# Side-chain swaps in a minibinder for a Marispirochaeta protein

The target is a methyltransferase type 11 domain-containing protein from Marispirochaeta.

Target sequence: MLLTELNLKMLNLEARKFTDAIIGHLPLKSGQKVADIGAGGGAFTLPLARTVGAAGEVYAVDTDSHRLAYIARTARRAGLSNQIILVLGDTDDCLIPEDSVDLVFSRNSFHHLDNPNTYFSSVRRALKPGGAVAVIDHDGSRGWMPKHGHSTPPERISRVLEGTGFRFSERITQIPGQSFQIFLK

Starting minibinder: MVRKYVILLKDAPPDESIVDILIDDANNKDGAVMVRVPPYKFYAKNDEEGLEVIRDIYSEYTNIEIIEVD

Every structure and binding effect here is a computed prediction; none has been measured.

## 1. Y40→S and K41→G

Should the binder adopt Y40→S and K41→G, it is predicted to hold the target far more weakly. Both residues sit on its fourth strand. Y40 lies against target A72 and hydrogen-bonds to R76, while K41 forms a salt bridge with target E57. Serine and glycine probably lack the reach for these jobs, and no reliable bound structure emerges. The starting design remains the template, the best design so far.

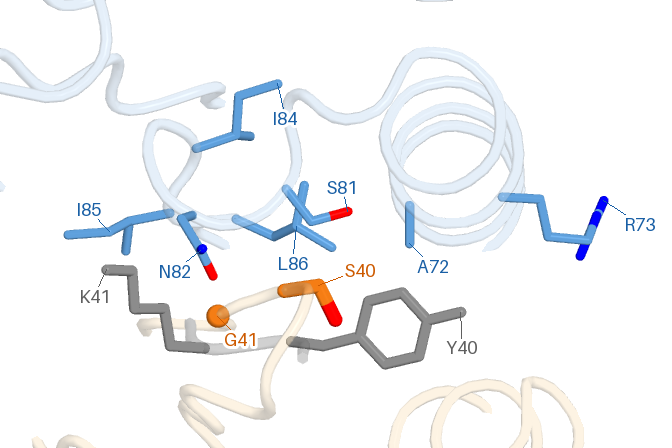
Binder swaps K41→G and Y40→S, with old side chains in gray, new ones in orange, and target residues including A72, N82 and I85 in blue. Each close-up shows one of several predicted models, with close polar atoms joined by dashes; some don't hold up in repeat predictions, and the text doesn't count them.

## 2. F42→M and Y43→P

Compared with the template, F42→M with Y43→P is predicted to bind much worse. Binder F42 touches target L86, and the backbone of Y43 pairs with target L86 and L88. Proline has no backbone NH to donate, which could explain why this candidate finds no convincing fit.

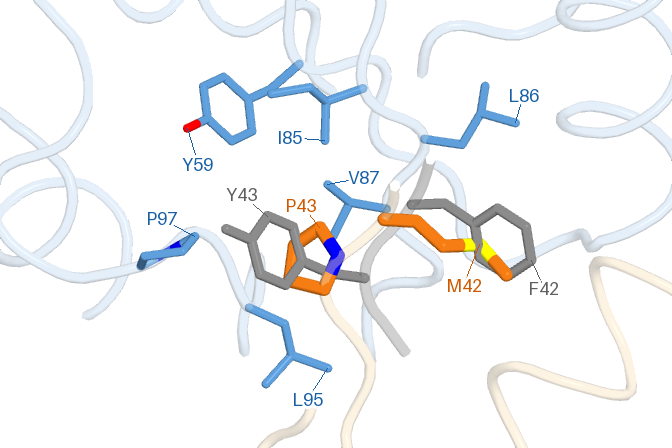
Y43→P and F42→M beside target Y59, L86 and V87.

## 3. M34→R, P39→M, Y43→N and E52→K

Together, M34→R, P39→M, Y43→N and E52→K are expected to leave the binder far less tightly attached. In the template, Y43 rests on target Y59, I85, V87 and P97, a largely hydrophobic patch that small, polar asparagine probably covers poorly. With four swaps and an uncertain complex, though, the blame cannot be assigned.

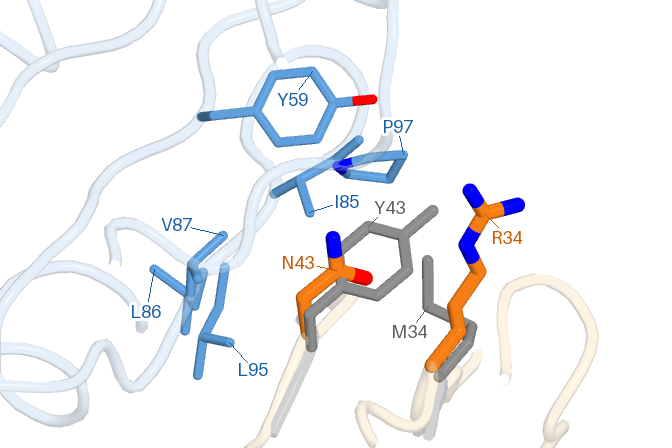
Y43→N and M34→R with target Y59, I85, V87 and P97.

## 4. Y40→L, K41→Q, K45→E and E49→Y

The Y40→L, K41→Q, K45→E and E49→Y variant loses a great deal of predicted affinity. The template's K41 and K45 pair with target E57 and D90. This candidate, which has no dependable placement, neutralizes one charge and reverses the other, plausibly turning attraction to D90 into repulsion.

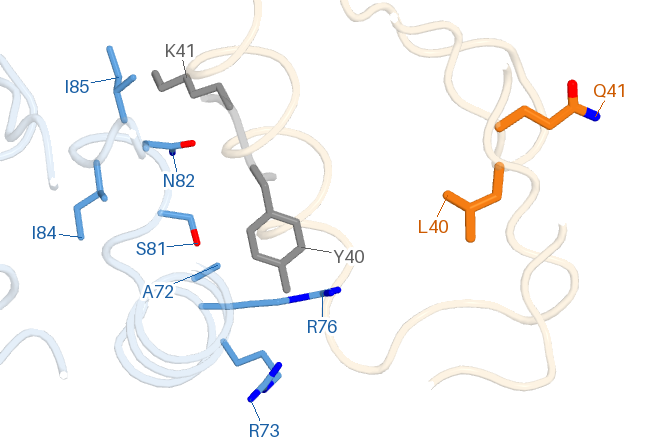
K41→Q and Y40→L overlaid on the template's pose, near target R76, N82 and I85.

## 5. N27→K, K41→R, E49→A and E52→K

With N27→K, K41→R, E49→A and E52→K, modelled binding is sharply diminished. On the template's first helix, E49 leans on target L88 and E52 on target S65. Arginine preserves the charge at binder position 41, whereas alanine may give up the L88 contact. There is no trustworthy new structure to check this against.

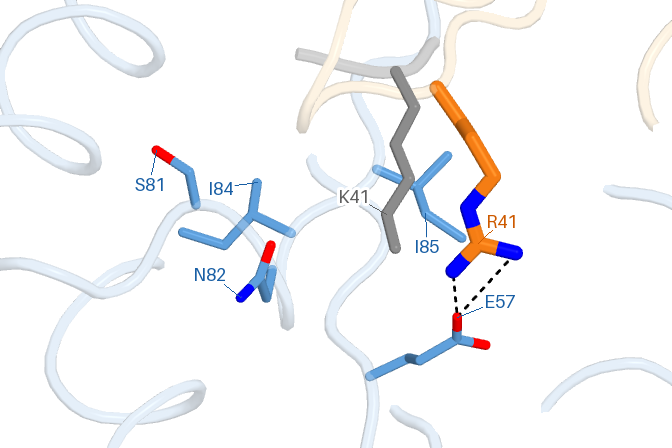
K41→R beside target E57, N82 and I85.

## 6. K41→Y and I57→Y

The short version for K41→Y and I57→Y: much worse predicted binding. Tyrosine cannot replace the salt bridge from binder K41 to target E57. A ring may also be too bulky where binder I57 meets the target helix at A69 and A72, although the candidate's position is unresolved.

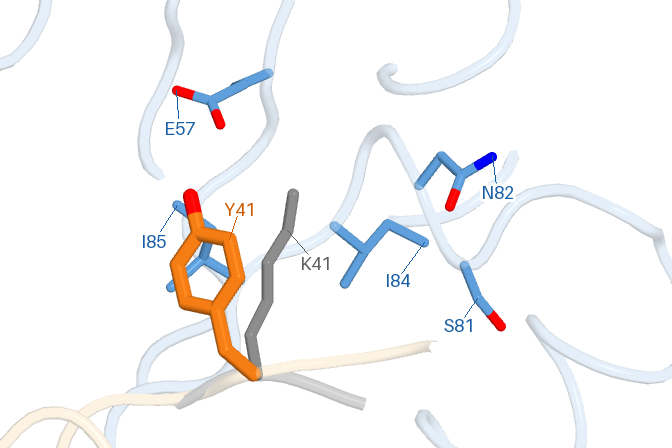
K41→Y superimposed on the template's pose, with target E57, N82 and I85.

## 7. Y43→F and E49→A

If Y43→F and E49→A go in, the computed hold on the target becomes far weaker. Phenylalanine retains the ring that covers target I85 and V87, while alanine removes most of the side chain touching target L88. That makes E49→A the likelier culprit, but neither swap is tested alone and no clear binding mode appears.

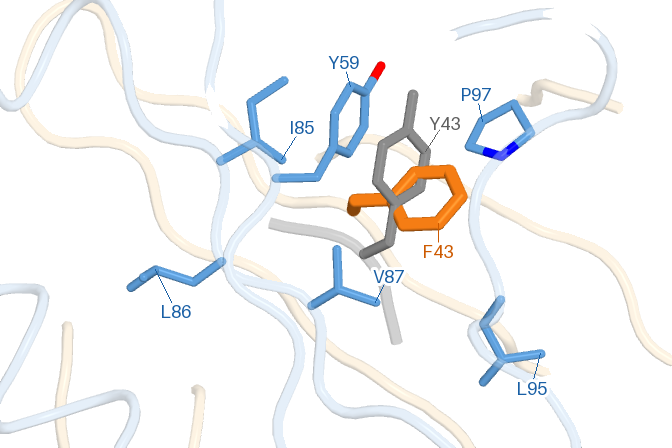
Y43→F among target Y59, I85, V87 and P97.

## 8. A44→V and I57→F

Set against the template, A44→V with I57→F comes out far worse in prediction. Binder A44 only grazes target L88 and L95, and I57 sits against target A69 and A72. Both swaps add bulk, so crowding might be why the candidate has no settled position.

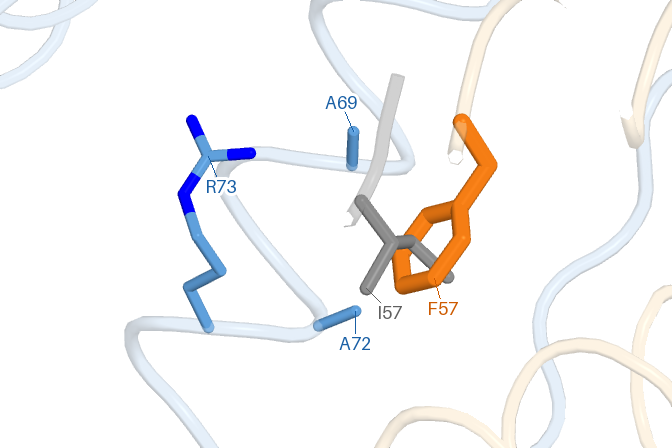
I57→F placed in the template's pose beside target A69, A72 and R73.

## 9. K45→Q and E52→F

K45→Q and E52→F are predicted to leave the binder gripping much less tightly. Glutamine lacks the charge that ties binder K45 to target D90, and phenylalanine would bring a greasy ring up to the polar target S65. Either could hurt, and the modelled complex is too uncertain to say which.

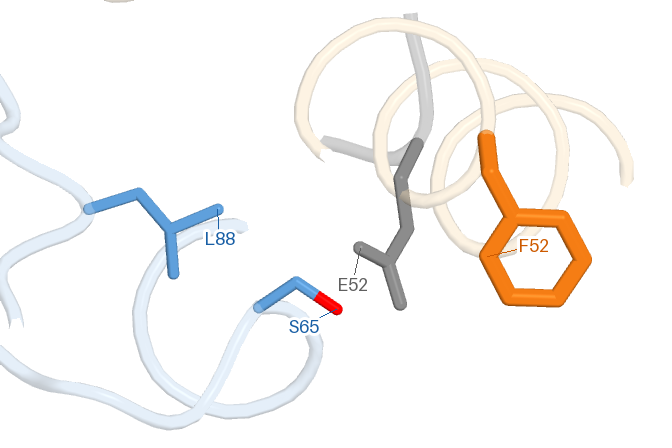
E52→F overlaid on the template's pose, with target S65 and L88.

## 10. F42→V and E49→G

The F42→V and E49→G variant loses much of its expected affinity. Shorter side chains presumably cover less of target L86 and L88, and flexible glycine may loosen the binder's helix. No credible bound arrangement is found.

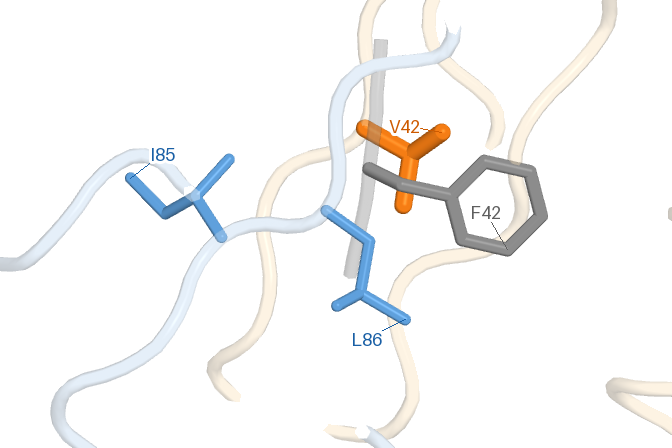
F42→V next to target I85 and L86.

## 11. K41→Y, Y43→Q, A44→R and E52→D

For K41→Y, Y43→Q, A44→R and E52→D, computed binding is greatly reduced. The binder gives up both the charge facing target E57 and the ring on the patch around target V87, and adds a long arginine nearby. Any of these could account for its lack of a definite fit.

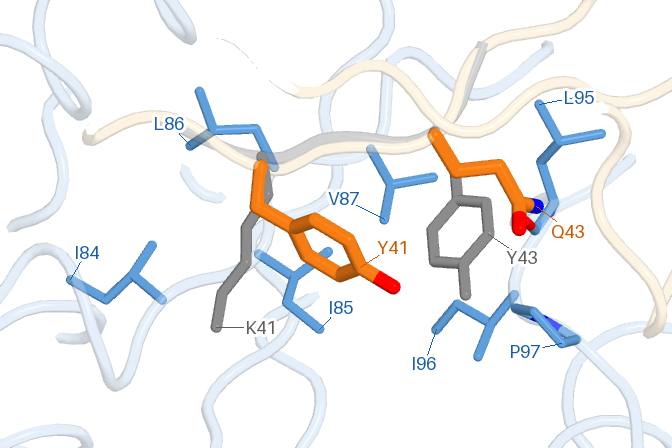
K41→Y and Y43→Q mapped onto the template's pose, near target I85, V87 and P97.

## 12. K29→Q and Y40→F

In brief, the prediction for K29→Q and Y40→F is far worse binding. This time the new contacts can be read. Binder F40 still touches target A72 but loses the packing and hydrogen bond with R76, suggesting that the tyrosine hydroxyl matters. In a binder loop, Q29 merely brushes target L95, where K29 rested on P97. Removing a positive charge near target R125 apparently does not compensate.

Elsewhere, binder K41, Y43 and E52 lose their links to target N82, Y59 and S65, respectively.

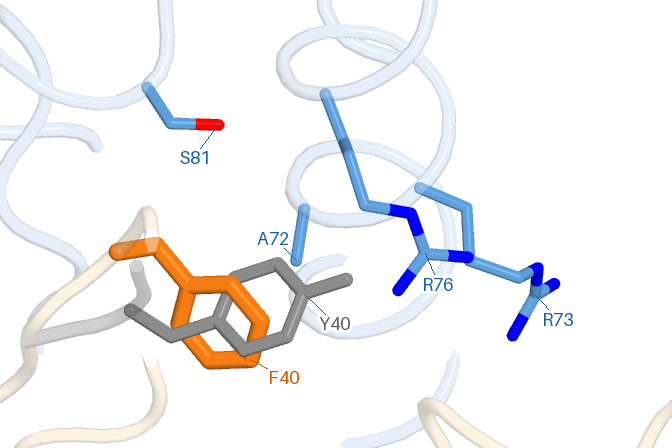
Y40→F with target A72, R73, R76 and S81.

## 13. K29→R and I57→V

Should K29→R and I57→V be adopted, a much weaker hold is predicted. Both look conservative, but arginine keeps a positive charge near target R125, and valine offers less surface to target A69 and A72. With no reliable new structure, the contacts do not explain so large a drop. The template is still the starting design.

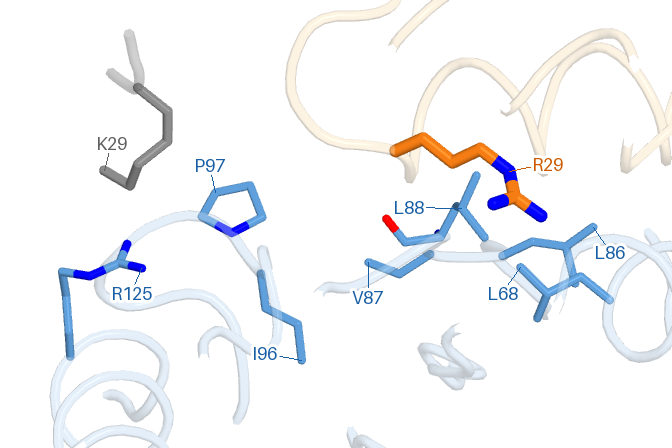
K29→R set into the template's pose, with target residues including P97 and R125.

## 14. F42→M and E52→K

Relative to the template, F42→M with E52→K is predicted to bind better. Binder M42 still meets target L86, K52 still meets target S65, and binder V53 gains a contact with target L68. Flexible methionine may let the neighboring helix settle more snugly, though the two swaps share the credit. Each appeared earlier in a losing candidate, so a poor combination need not condemn all its parts. This becomes the template.

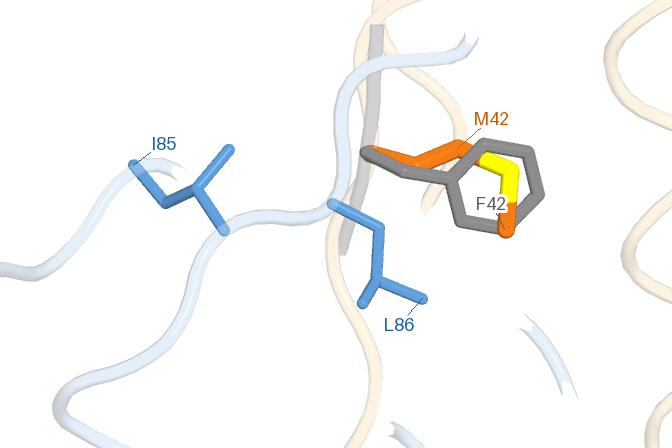
F42→M beside target I85 and L86.

## 15. I7→L and N27→K

I7→L and N27→K are expected to leave the binder more tightly bound. Binder position 7, on the first strand, has no lasting target contact before or after, and K27 only skims target P97. The gains come next door: binder N28 reaches target E98, and binder K29 adds a salt bridge to target D93 and packing against L95. The more positive loop may sit better along this acidic stretch. Both swaps carry forward.

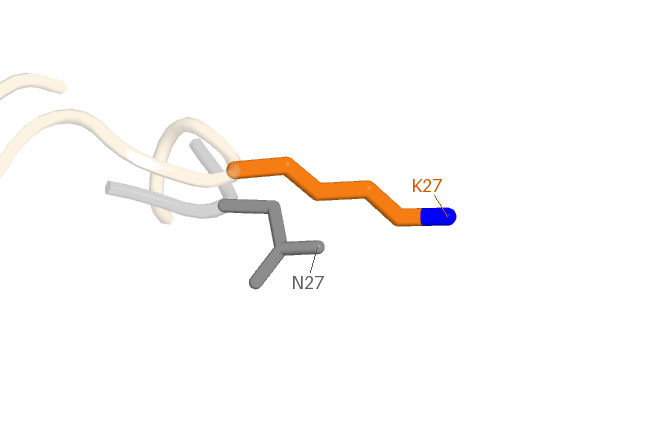
N27→K, with no target residue near enough to draw.

## 16. Y40→D, K41→R, M42→F and V53→P

The Y40→D, K41→R, M42→F and V53→P variant suffers a large loss of predicted affinity. Aspartate removes the ring lying on target A72 and R76. Proline probably distorts the binder's helix just where V53 meets target S65, L68 and L88. The candidate cannot be placed with any certainty, and the template stands.

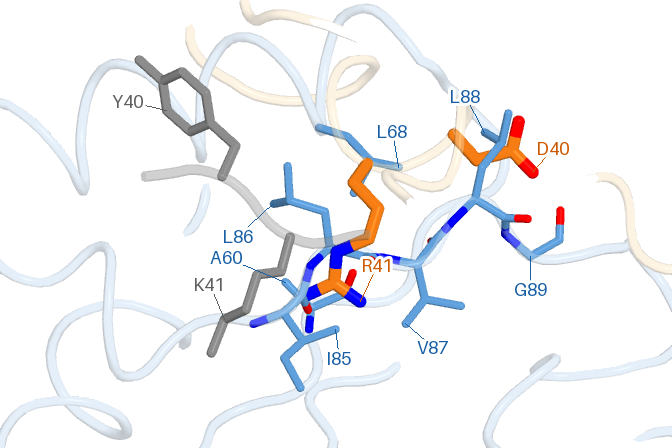
K41→R and Y40→D overlaid on the template's pose, with target L68, I85, L86 and L88.

## 17. M34→F, K41→R, Y43→F and E68→R

With M34→F, K41→R, Y43→F and E68→R, predicted binding is enhanced. Binder R41 keeps the salt bridge to target E57 and the hydrogen bond to N82's backbone, and adds packing on I85 that the template lacks. Binder F43 retains the tyrosine's contacts, so that hydroxyl seems dispensable.

On the binder's third strand, F34 now lightly touches target I85, while R68, like the glutamate before it, makes no steady contact. Binder N28 loses its packing against target E98. Better coverage of I85 may explain the gain, but no swap is isolated. All four are kept.

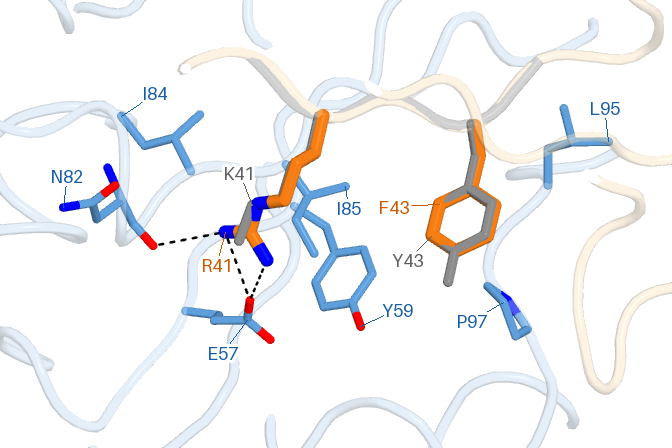
Y43→F and K41→R with target E57, Y59, I85 and P97.

## What this target wants

Candidate 17 is the best design overall, predicted to bind far better than the start and with a confidently modelled interface. It carries I7→L, N27→K, M34→F, K41→R, F42→M, Y43→F, E52→K and E68→R.

Final sequence: MVRKYVLLLKDAPPDESIVDILIDDAKNKDGAVFVRVPPYRMFAKNDEEGLKVIRDIYSEYTNIEIIRVD

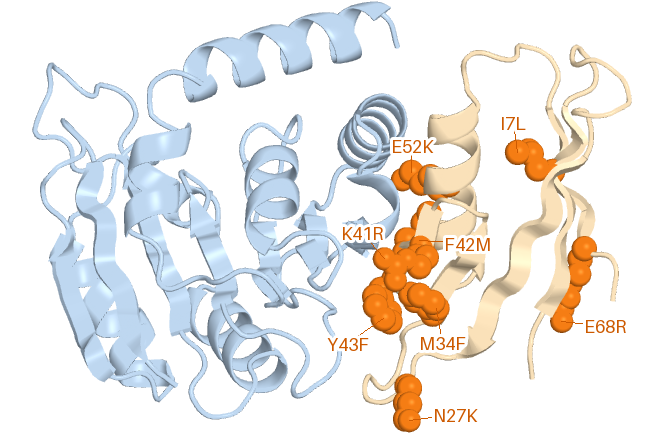
The final complex, with the target in pale blue, the binder in pale orange, and side chains that differ from the start as orange spheres.

The predictions favor a binder strand whose backbone, at positions 41 and 43, pairs with target L86 and L88. Along it, they favor tyrosine at 40 for target R76, arginine or lysine at 41 for target E57, a hydrophobic residue such as methionine at 42 for target L86, and an aromatic ring at 43 over target Y59, I85, V87 and P97.

In the binder's loops, lysines at 29 and 45 suit target D93 and D90. On its helix, E49 and V53 cover target L88, D56 hydrogen-bonds to target S65 and H66, and I57 fits against target A69 and A72.

The predictions argue against proline in the contacting strand or helix, losing the positive charge at binder 41 or 45, and removing the ring at 43. Every candidate that replaces binder Y40, E49 or I57 also fares far worse. Those swaps always come with others, so the pattern is a reason for caution rather than proof against any single one.